Mutating a minibinder against a Sulfitobacter YHS domain-containing protein

The target is a YHS domain-containing protein from Sulfitobacter, or possibly one domain of it: MRPLNRRSFVILTTAIFAAGLTRPLAAGTSRVSTDRAGRAIQGYDTRAYWTVNAAQDGSDDHTVTWNGALWRFANQNDADQFASAPESFAPQFGGFCARAMSLGKVVDGDPEVWRIFEGRLYLFARPAGGKMFDKGEAEIIVKAEQFWQTLY

The starting binder, our first parent: LEEFEEFIRQNGGLSPEEFEDLIYDEILRWMVANGVPSAEFNRIVDEVNERYRRYLERLRRQQ

A model of the two together, with the target as the first chain:
Amino acid sequence: MRPLNRRSFVILTTAIFAAGLTRPLAAGTSRVSTDRAGRAIQGYDTRAYWTVNAAQDGSDDHTVTWNGALWRFANQNDADQFASAPESFAPQFGGFCARAMSLGKVVDGDPEVWRIFEGRLYLFARPAGGKMFDKGEAEIIVKAEQFWQTLY
Amino acid sequence: LEEFEEFIRQNGGLSPEEFEDLIYDEILRWMVANGVPSAEFNRIVDEVNERYRRYLERLRRQQ
Repeated sequence: MRPLNRRSFVILTTAIFAAGLTRPLAAGTSRVSTDRAGRAIQGYDTRAYWTVNAAQDGSDDHTVTWNGALWRFANQNDADQFASAPESFAPQFGGFCARAMSLGKVVDGDPEVWRIFEGRLYLFARPAGGKMFDKGEAEIIVKAEQFWQTLY
Repeated sequence: LEEFEEFIRQNGGLSPEEFEDLIYDEILRWMVANGVPSAEFNRIVDEVNERYRRYLERLRRQQ
């Protein structure tokens, strides 16, 4: 951690916060990071991270509804594999950024920023979150799980 | 402003990517401490990064 000049940081962010007042949008019902169409992780295929080691968009032709969200896949085999064991292949923490979760914030993960660690998929809002995860996976996961349990 | 430049001086001439790596956790911690909605995260990061880019431009003009 870097205990730096927070006053400079606060000055920069205060202007942003003052201009964009908190909205009354409740975030409390979604267990999965979804876009406006209700698609989990922006419609990306969660199986592709294992099968082709890459982020890959899904298709409306191959879907599974699970945990209140629409999961899309590039092919039917990926969809069938997901349906057989959704918790094994869905991203941890609903596809929300694991690093932000470990610090007490629910921020949508970017399907292009991902890691597989000990057989589980994690997403991050920005590359920096993934880099932080690489430095302390177990600690981040424990903290993220602790916060995740307070939400649901 | 002077506190922001002091922050940057303490960390050396960082690339924009290295700068974001440095501030990422601090933005999240600040948002928690001040009750800032999670939806603002990417916008705040983008604004802080833009201010850094402007600072780098000022340095180049002085050089």

Every structure and effect described here is computed, drawn from comparing predictions rather than from measurement.

1. For the D46→S variant, we'd expect weaker binding than the parent's. D46, in the binder's third helix, forms a salt bridge with the target's R126. Serine is shorter and uncharged, so losing that pairing is the likely cost, although the variant cannot be placed reliably on the target. We keep D46.

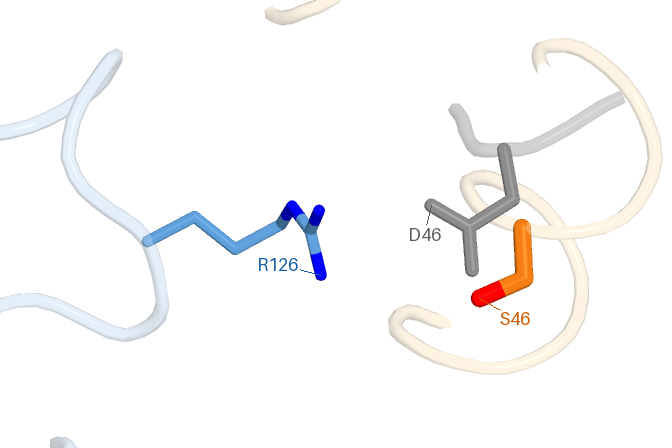
D46→S beside target R126, with the old side chain in gray, the new one in orange and the target residue in blue. Dashes in these pictures mark polar contacts in a single prediction; the text goes by what most predictions agree on, which may be fewer bonds.

2. With S38→Q, the binder is predicted to grip the target less well. S38, at the start of helix 3, hydrogen-bonds to the backbone of target V106. A serine must sit close to make such a bond, and glutamine may be too long for that spacing. Its own contacts are uncertain, and S38 stays.

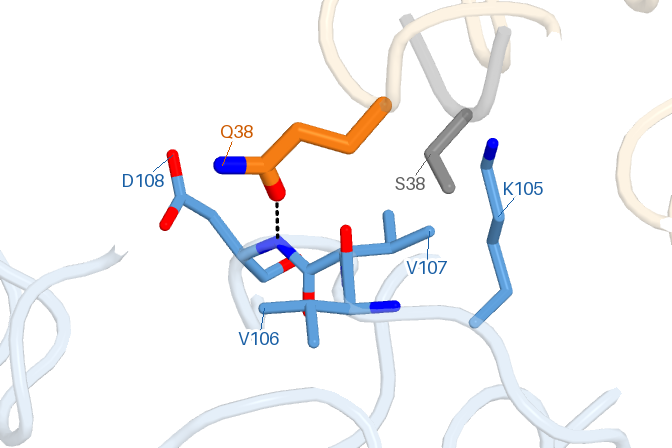
S38→Q with target K105, V106, V107 and D108.

3. The S38→R variant's predicted binding falls far short of the parent's. The same hydrogen bond to target V106 is at stake, and no dependable arrangement emerges. Arginine is longer still and brings positive charge near target K105, so crowding and repulsion could both contribute. The parent is unchanged.

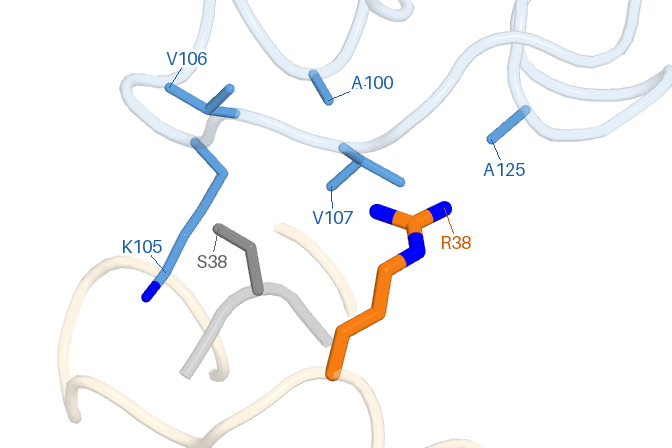
S38→R, laid onto the parent's pose, with target A100, K105, V106, V107 and A125.

4. Next to the parent, the I27→Y variant is expected to bind far worse. In helix 2, the binder's I27 rests against target F9, a contact between two nonpolar side chains. Tyrosine's larger ring and polar hydroxyl may not fit there, but the modelled complex is too uncertain to confirm this. I27 remains.

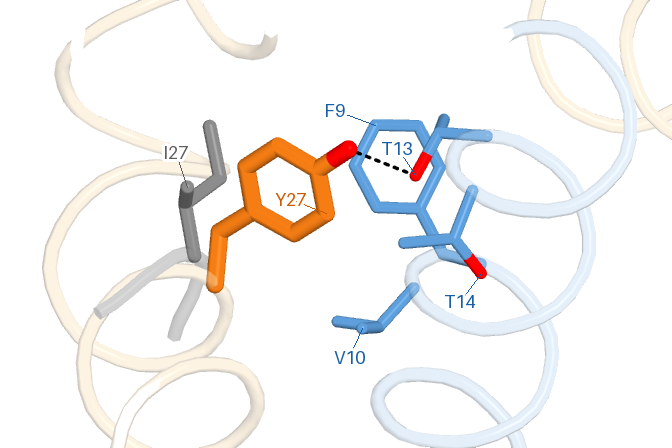
I27→Y with target F9, V10, T13 and T14.

5. For the Y24→T variant, we'd expect stronger binding than the parent's. The binder's Y24, in helix 2, lies against target R99, R126, A128 and G129, whereas threonine touches only A128. Binder E20 also stops packing against target R126, and binder L22 against target L4. These losses do not explain a gain; perhaps the smaller side chain lets the helix settle more comfortably. This variant becomes the parent.

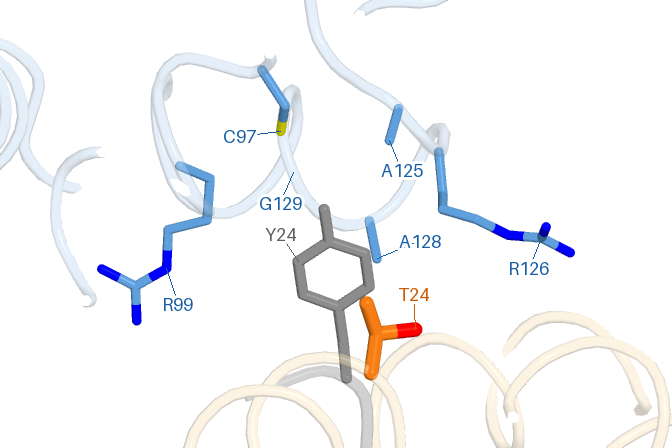
Y24→T with target C97, R99, A125, R126, A128 and G129.

6. With D25→Y, the binder's predicted grip is much poorer. Its D25, next along helix 2, forms a salt bridge with target R99. Tyrosine removes the negative charge and adds bulk, either of which could spoil the fit beside an arginine. The variant has no trustworthy placement, and we keep D25.

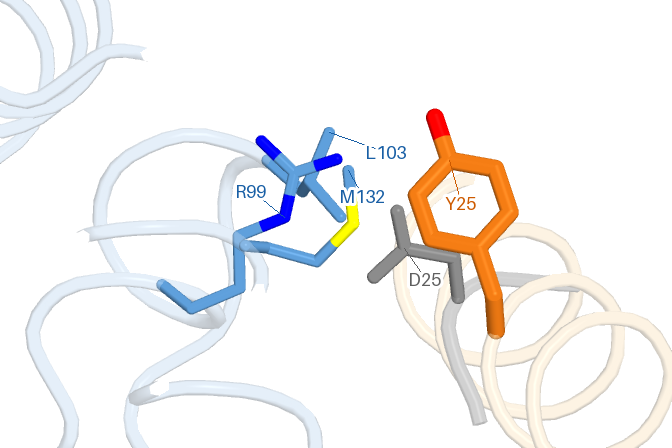
D25→Y, laid onto the parent's pose, with target R99, L103 and M132.

7. The I44→N variant underperforms the parent in computed binding. The binder's I44, in helix 3, nestles against target I16. Asparagine is similar in size, but its amide needs hydrogen-bond partners that an isoleucine side chain cannot supply. That mismatch is a plausible cause, though the new contacts are unresolved. I44 stays.

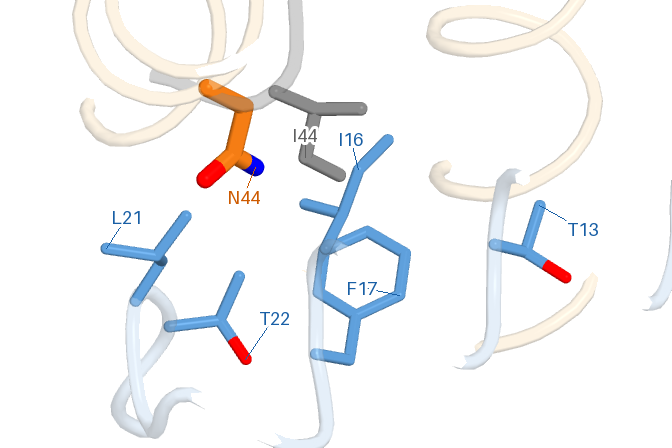
I44→N with target T13, I16, F17, L21 and T22.

8. Compared with the parent, the E3→P variant is predicted to bind better. Position 3 lies at the start of helix 1, where glutamate and proline alike only graze target S8 and I11, so their contacts offer no explanation. Proline disrupts the middle of a helix but is often tolerated in its first turn. P3 joins T24 in the new parent.

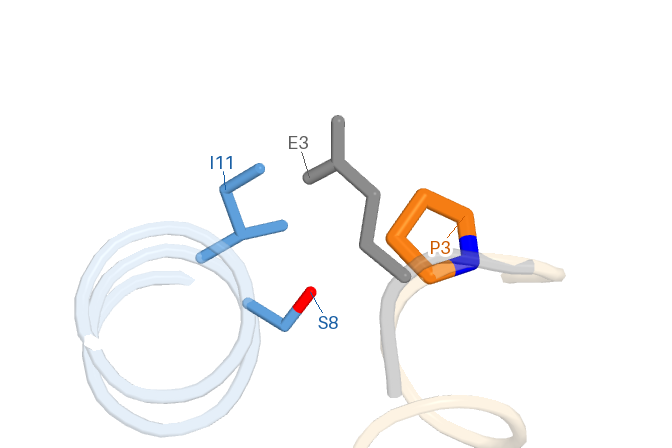
E3→P with target S8 and I11.

9. For D21→S, we'd expect binding to be weaker than the parent's. The binder's D21, in helix 2, both leans on target K131 and forms a salt bridge with it. Serine merely brushes target A128 and K131, and a hydrogen bond from binder Q10 to target N5 also disappears. The missing charge pair is the likeliest cause, and D21 is retained.

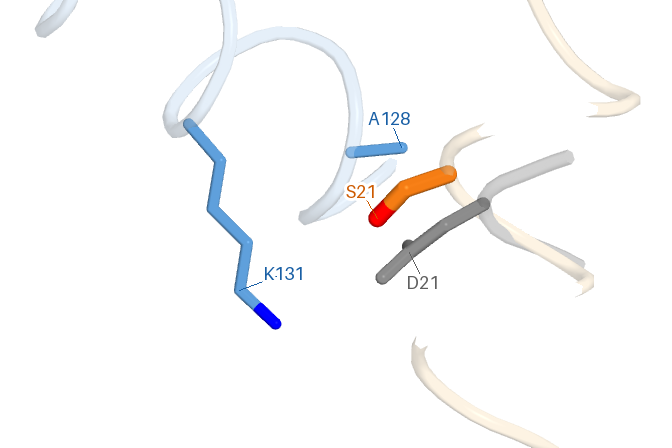
D21→S with target A128 and K131.

10. With W30→F and S38→A together, the binder is modelled as holding the target less firmly. Its W30, in helix 2, spreads across target F9, V10, T13, T14 and F17 and hydrogen-bonds to T13; phenylalanine keeps only the packing against T13 and F17. Binder A38 touches target K105 and V107 but lacks the hydroxyl that bonded to V106. Either loss could matter, and neither mutation is kept.

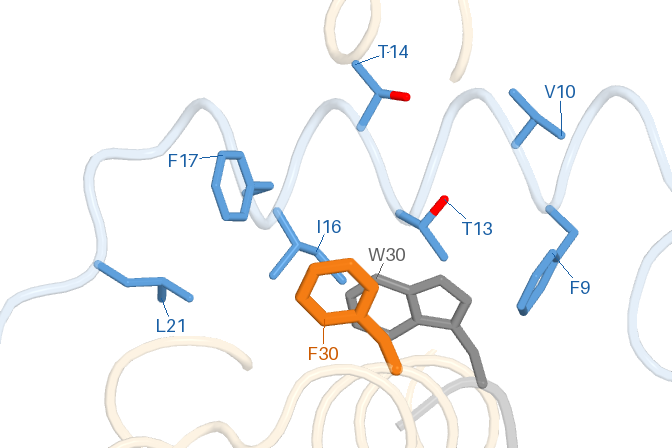
W30→F with target F9, V10, T13, T14, I16, F17 and L21.

11. The variant with E26→Q and I27→F trails the parent by a wide margin in predicted binding. In helix 2, E26 forms a salt bridge with target R6 and lies against target L4 and F9, while binder I27 also meets F9. Glutamine gives up the charge, and phenylalanine adds a ring much as tyrosine did in variant 4. The new geometry is unclear and the effects cannot be separated. Both are dropped.

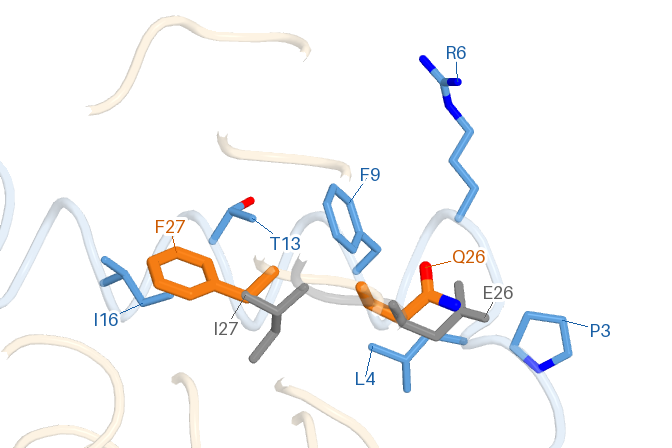
E26→Q and I27→F with target P3, L4, R6, F9, T13 and I16.

12. Next to the parent, the variant with E26→I and R29→V is expected to bind far worse. Binder I26 touches target L4, F9 and L12 but cannot pair with R6. Binder R29, also in helix 2, sits near the like-charged target R99, whereas V29 meets target F9. The binder shifts, bringing its P3 against target A15 and its F4 against target I16 and A19, while its Q10 loses target N5 and its W30 loses target V10. New nonpolar contacts and relief from repulsion apparently fail to offset the losses, so the parent stands.

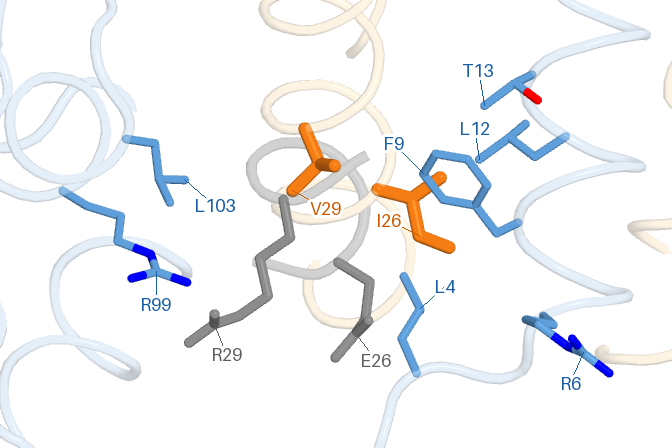
E26→I and R29→V with target L4, R6, F9, L12, T13, R99 and L103.

13. For the E17→G variant, we'd expect binding on par with the parent's. E17, early in helix 2, forms a salt bridge with target K131, while glycine makes no lasting contact. Binder Q10 and W30 also lose target N5 and V10, respectively. This bridge seems dispensable, perhaps because binder D21 pairs with the same lysine. With nothing gained, E17 stays.

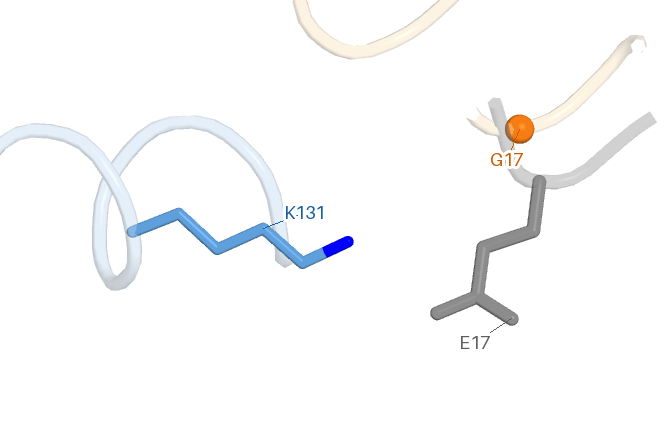
E17→G with target K131.

14. With F4→L, the binder's computed grip loosens. Its F4, in helix 1, rests on target L12; the leucine meets target A15 instead, and the binder moves. Binder W30 gains target I16 but loses V10, and binder Q10 loses its bond to target N5. Both side chains are nonpolar, which suggests that size or shape matters here. We keep F4.

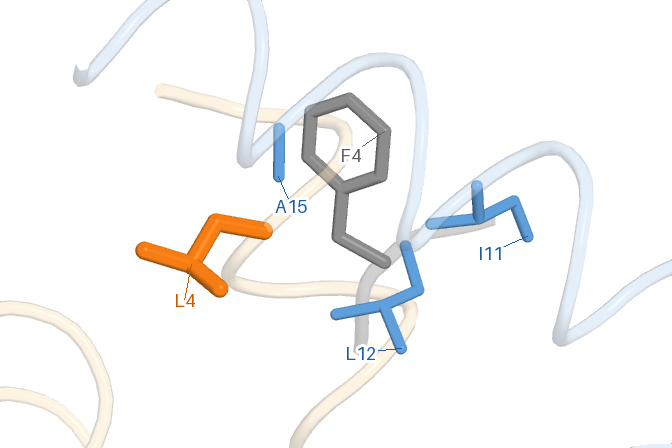
F4→L with target I11, L12 and A15.

15. The variant with W30→V and N42→D is predicted to underperform the parent greatly. Valine is too small to cover the target patch from F9 to F17 as tryptophan does. The binder's N42, in helix 3, hydrogen-bonds to target R126, and aspartate could in principle pair with that arginine. With no reliable structure and neither mutation tried alone, we cannot apportion the loss. Neither is carried forward.

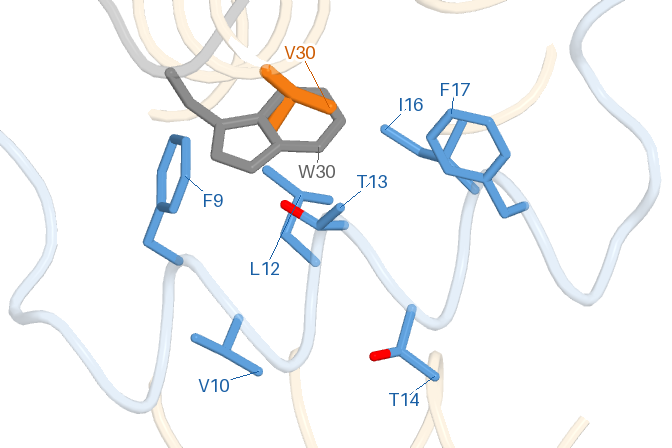
W30→V with target F9, V10, L12, T13, T14, I16 and F17.

16. Relative to the parent, the W30→H variant is modelled as binding worse. Histidine touches only target F17, giving up the rest of tryptophan's patch and the hydrogen bond to target T13, although binder S38 gains contact with target V107. This single mutation suggests that the broad indole ring is useful, which fits the phenylalanine and valine variants too. W30 remains.

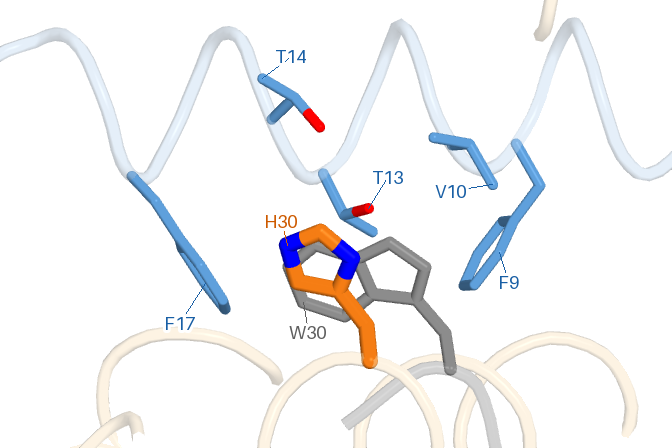
W30→H with target F9, V10, T13, T14 and F17.

17. For M31→D, we'd expect weaker binding than the parent's. M31, in helix 2, only skims target K105, and aspartate finds no stable partner despite the lysine's opposite charge. The binder shifts: its R43 meets target L21, but its V36 and S38 lose their hydrogen bonds to target K105 and V106. Disturbing the hold on that target loop probably explains the result. M31 stays.

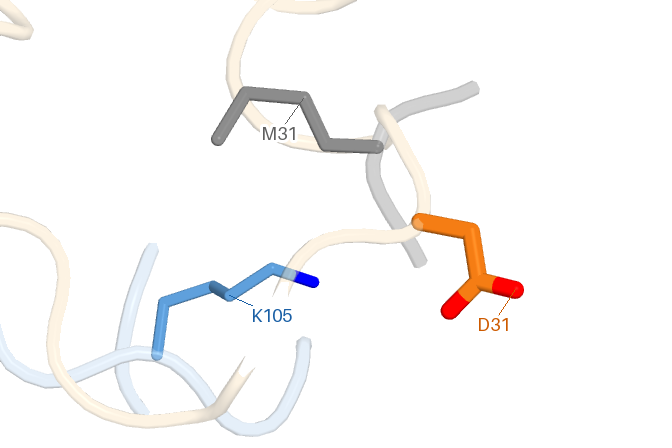
M31→D with target K105.

18. With E5→D and G35→D, the binder is predicted to grip the target better. Position 5, in helix 1, has no persistent target contact before or after, and position 35, in the loop between helices 2 and 3, only grazes target K105 either way. The binder shifts, and its Q10, E26 and W30 lose contact with target N5, F9 and V10, respectively. The contacts do not account for the gain, and neither mutation can be credited alone. Both are carried forward.

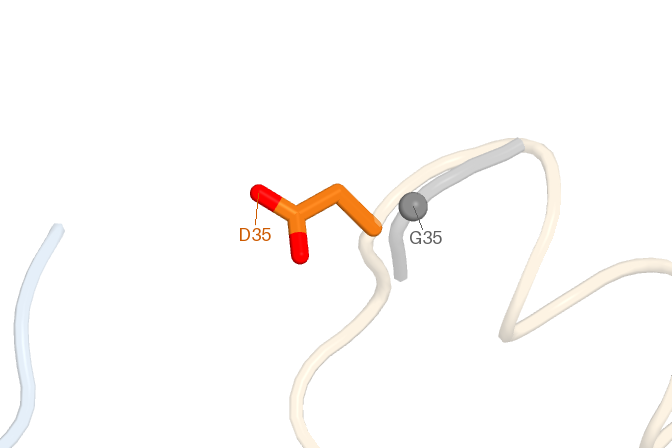
G35→D, with no target residue close enough to be drawn.

The best design overall carries E3→P, E5→D, Y24→T and G35→D, and is predicted to bind far better than the starting binder: LEPFDEFIRQNGGLSPEEFEDLITDEILRWMVANDVPSAEFNRIVDEVNERYRRYLERLRRQQ

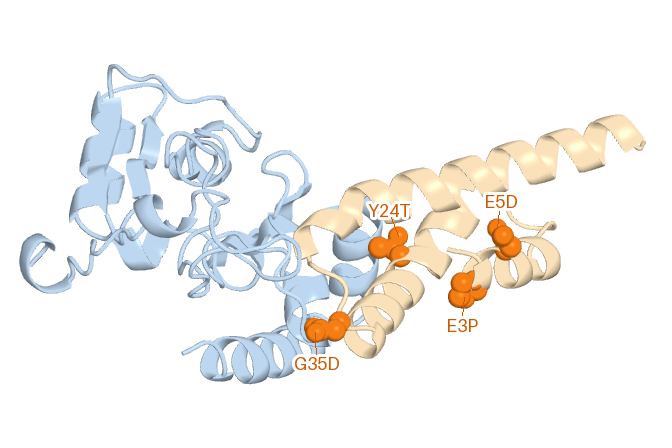
The whole final complex, with the target in pale blue, the binder in pale orange and the side chains that differ from the start as orange spheres.

The final interface is confidently modelled, and the predictions favor acidic binder side chains facing the target's basic ones: D21 with K131, D25 with R99, and D46 with R126. Replacing any of these aspartates with the neutral residue tried weakens predicted binding, whereas binder E17 appears optional. Target R126 is a hub, also engaged by binder E20, F41, N42 and V45.

Around the target's K105 loop, the predictions favor close packing and hydrogen bonds to the backbone. Nonpolar binder residues L28, M31 and V32 lie against target K105, with L28 also covering target A100 and L103, while binder F41 covers target V107 and A125. The backbone of binder V36 bonds to target K105, and the small hydroxyl side chain of binder S38 to target V106. Long side chains at binder position 38 and aspartate at 31 are disfavored, and compact threonine is preferred to tyrosine at 24.

Contacts with the target's N-terminal stretch are less certain, since they do not feature in the final interface. Even so, the predictions favor keeping large aromatics at binder positions 4 and 30 and isoleucine at 27 and 44, and possibly glutamate at 26, which is only ever changed alongside another residue. They also favor proline at 3 and the aspartates at 5 and 35 as a pair, for reasons the contacts leave open. They argue against shrinking W30, putting a ring at 27 or placing polar asparagine at 44.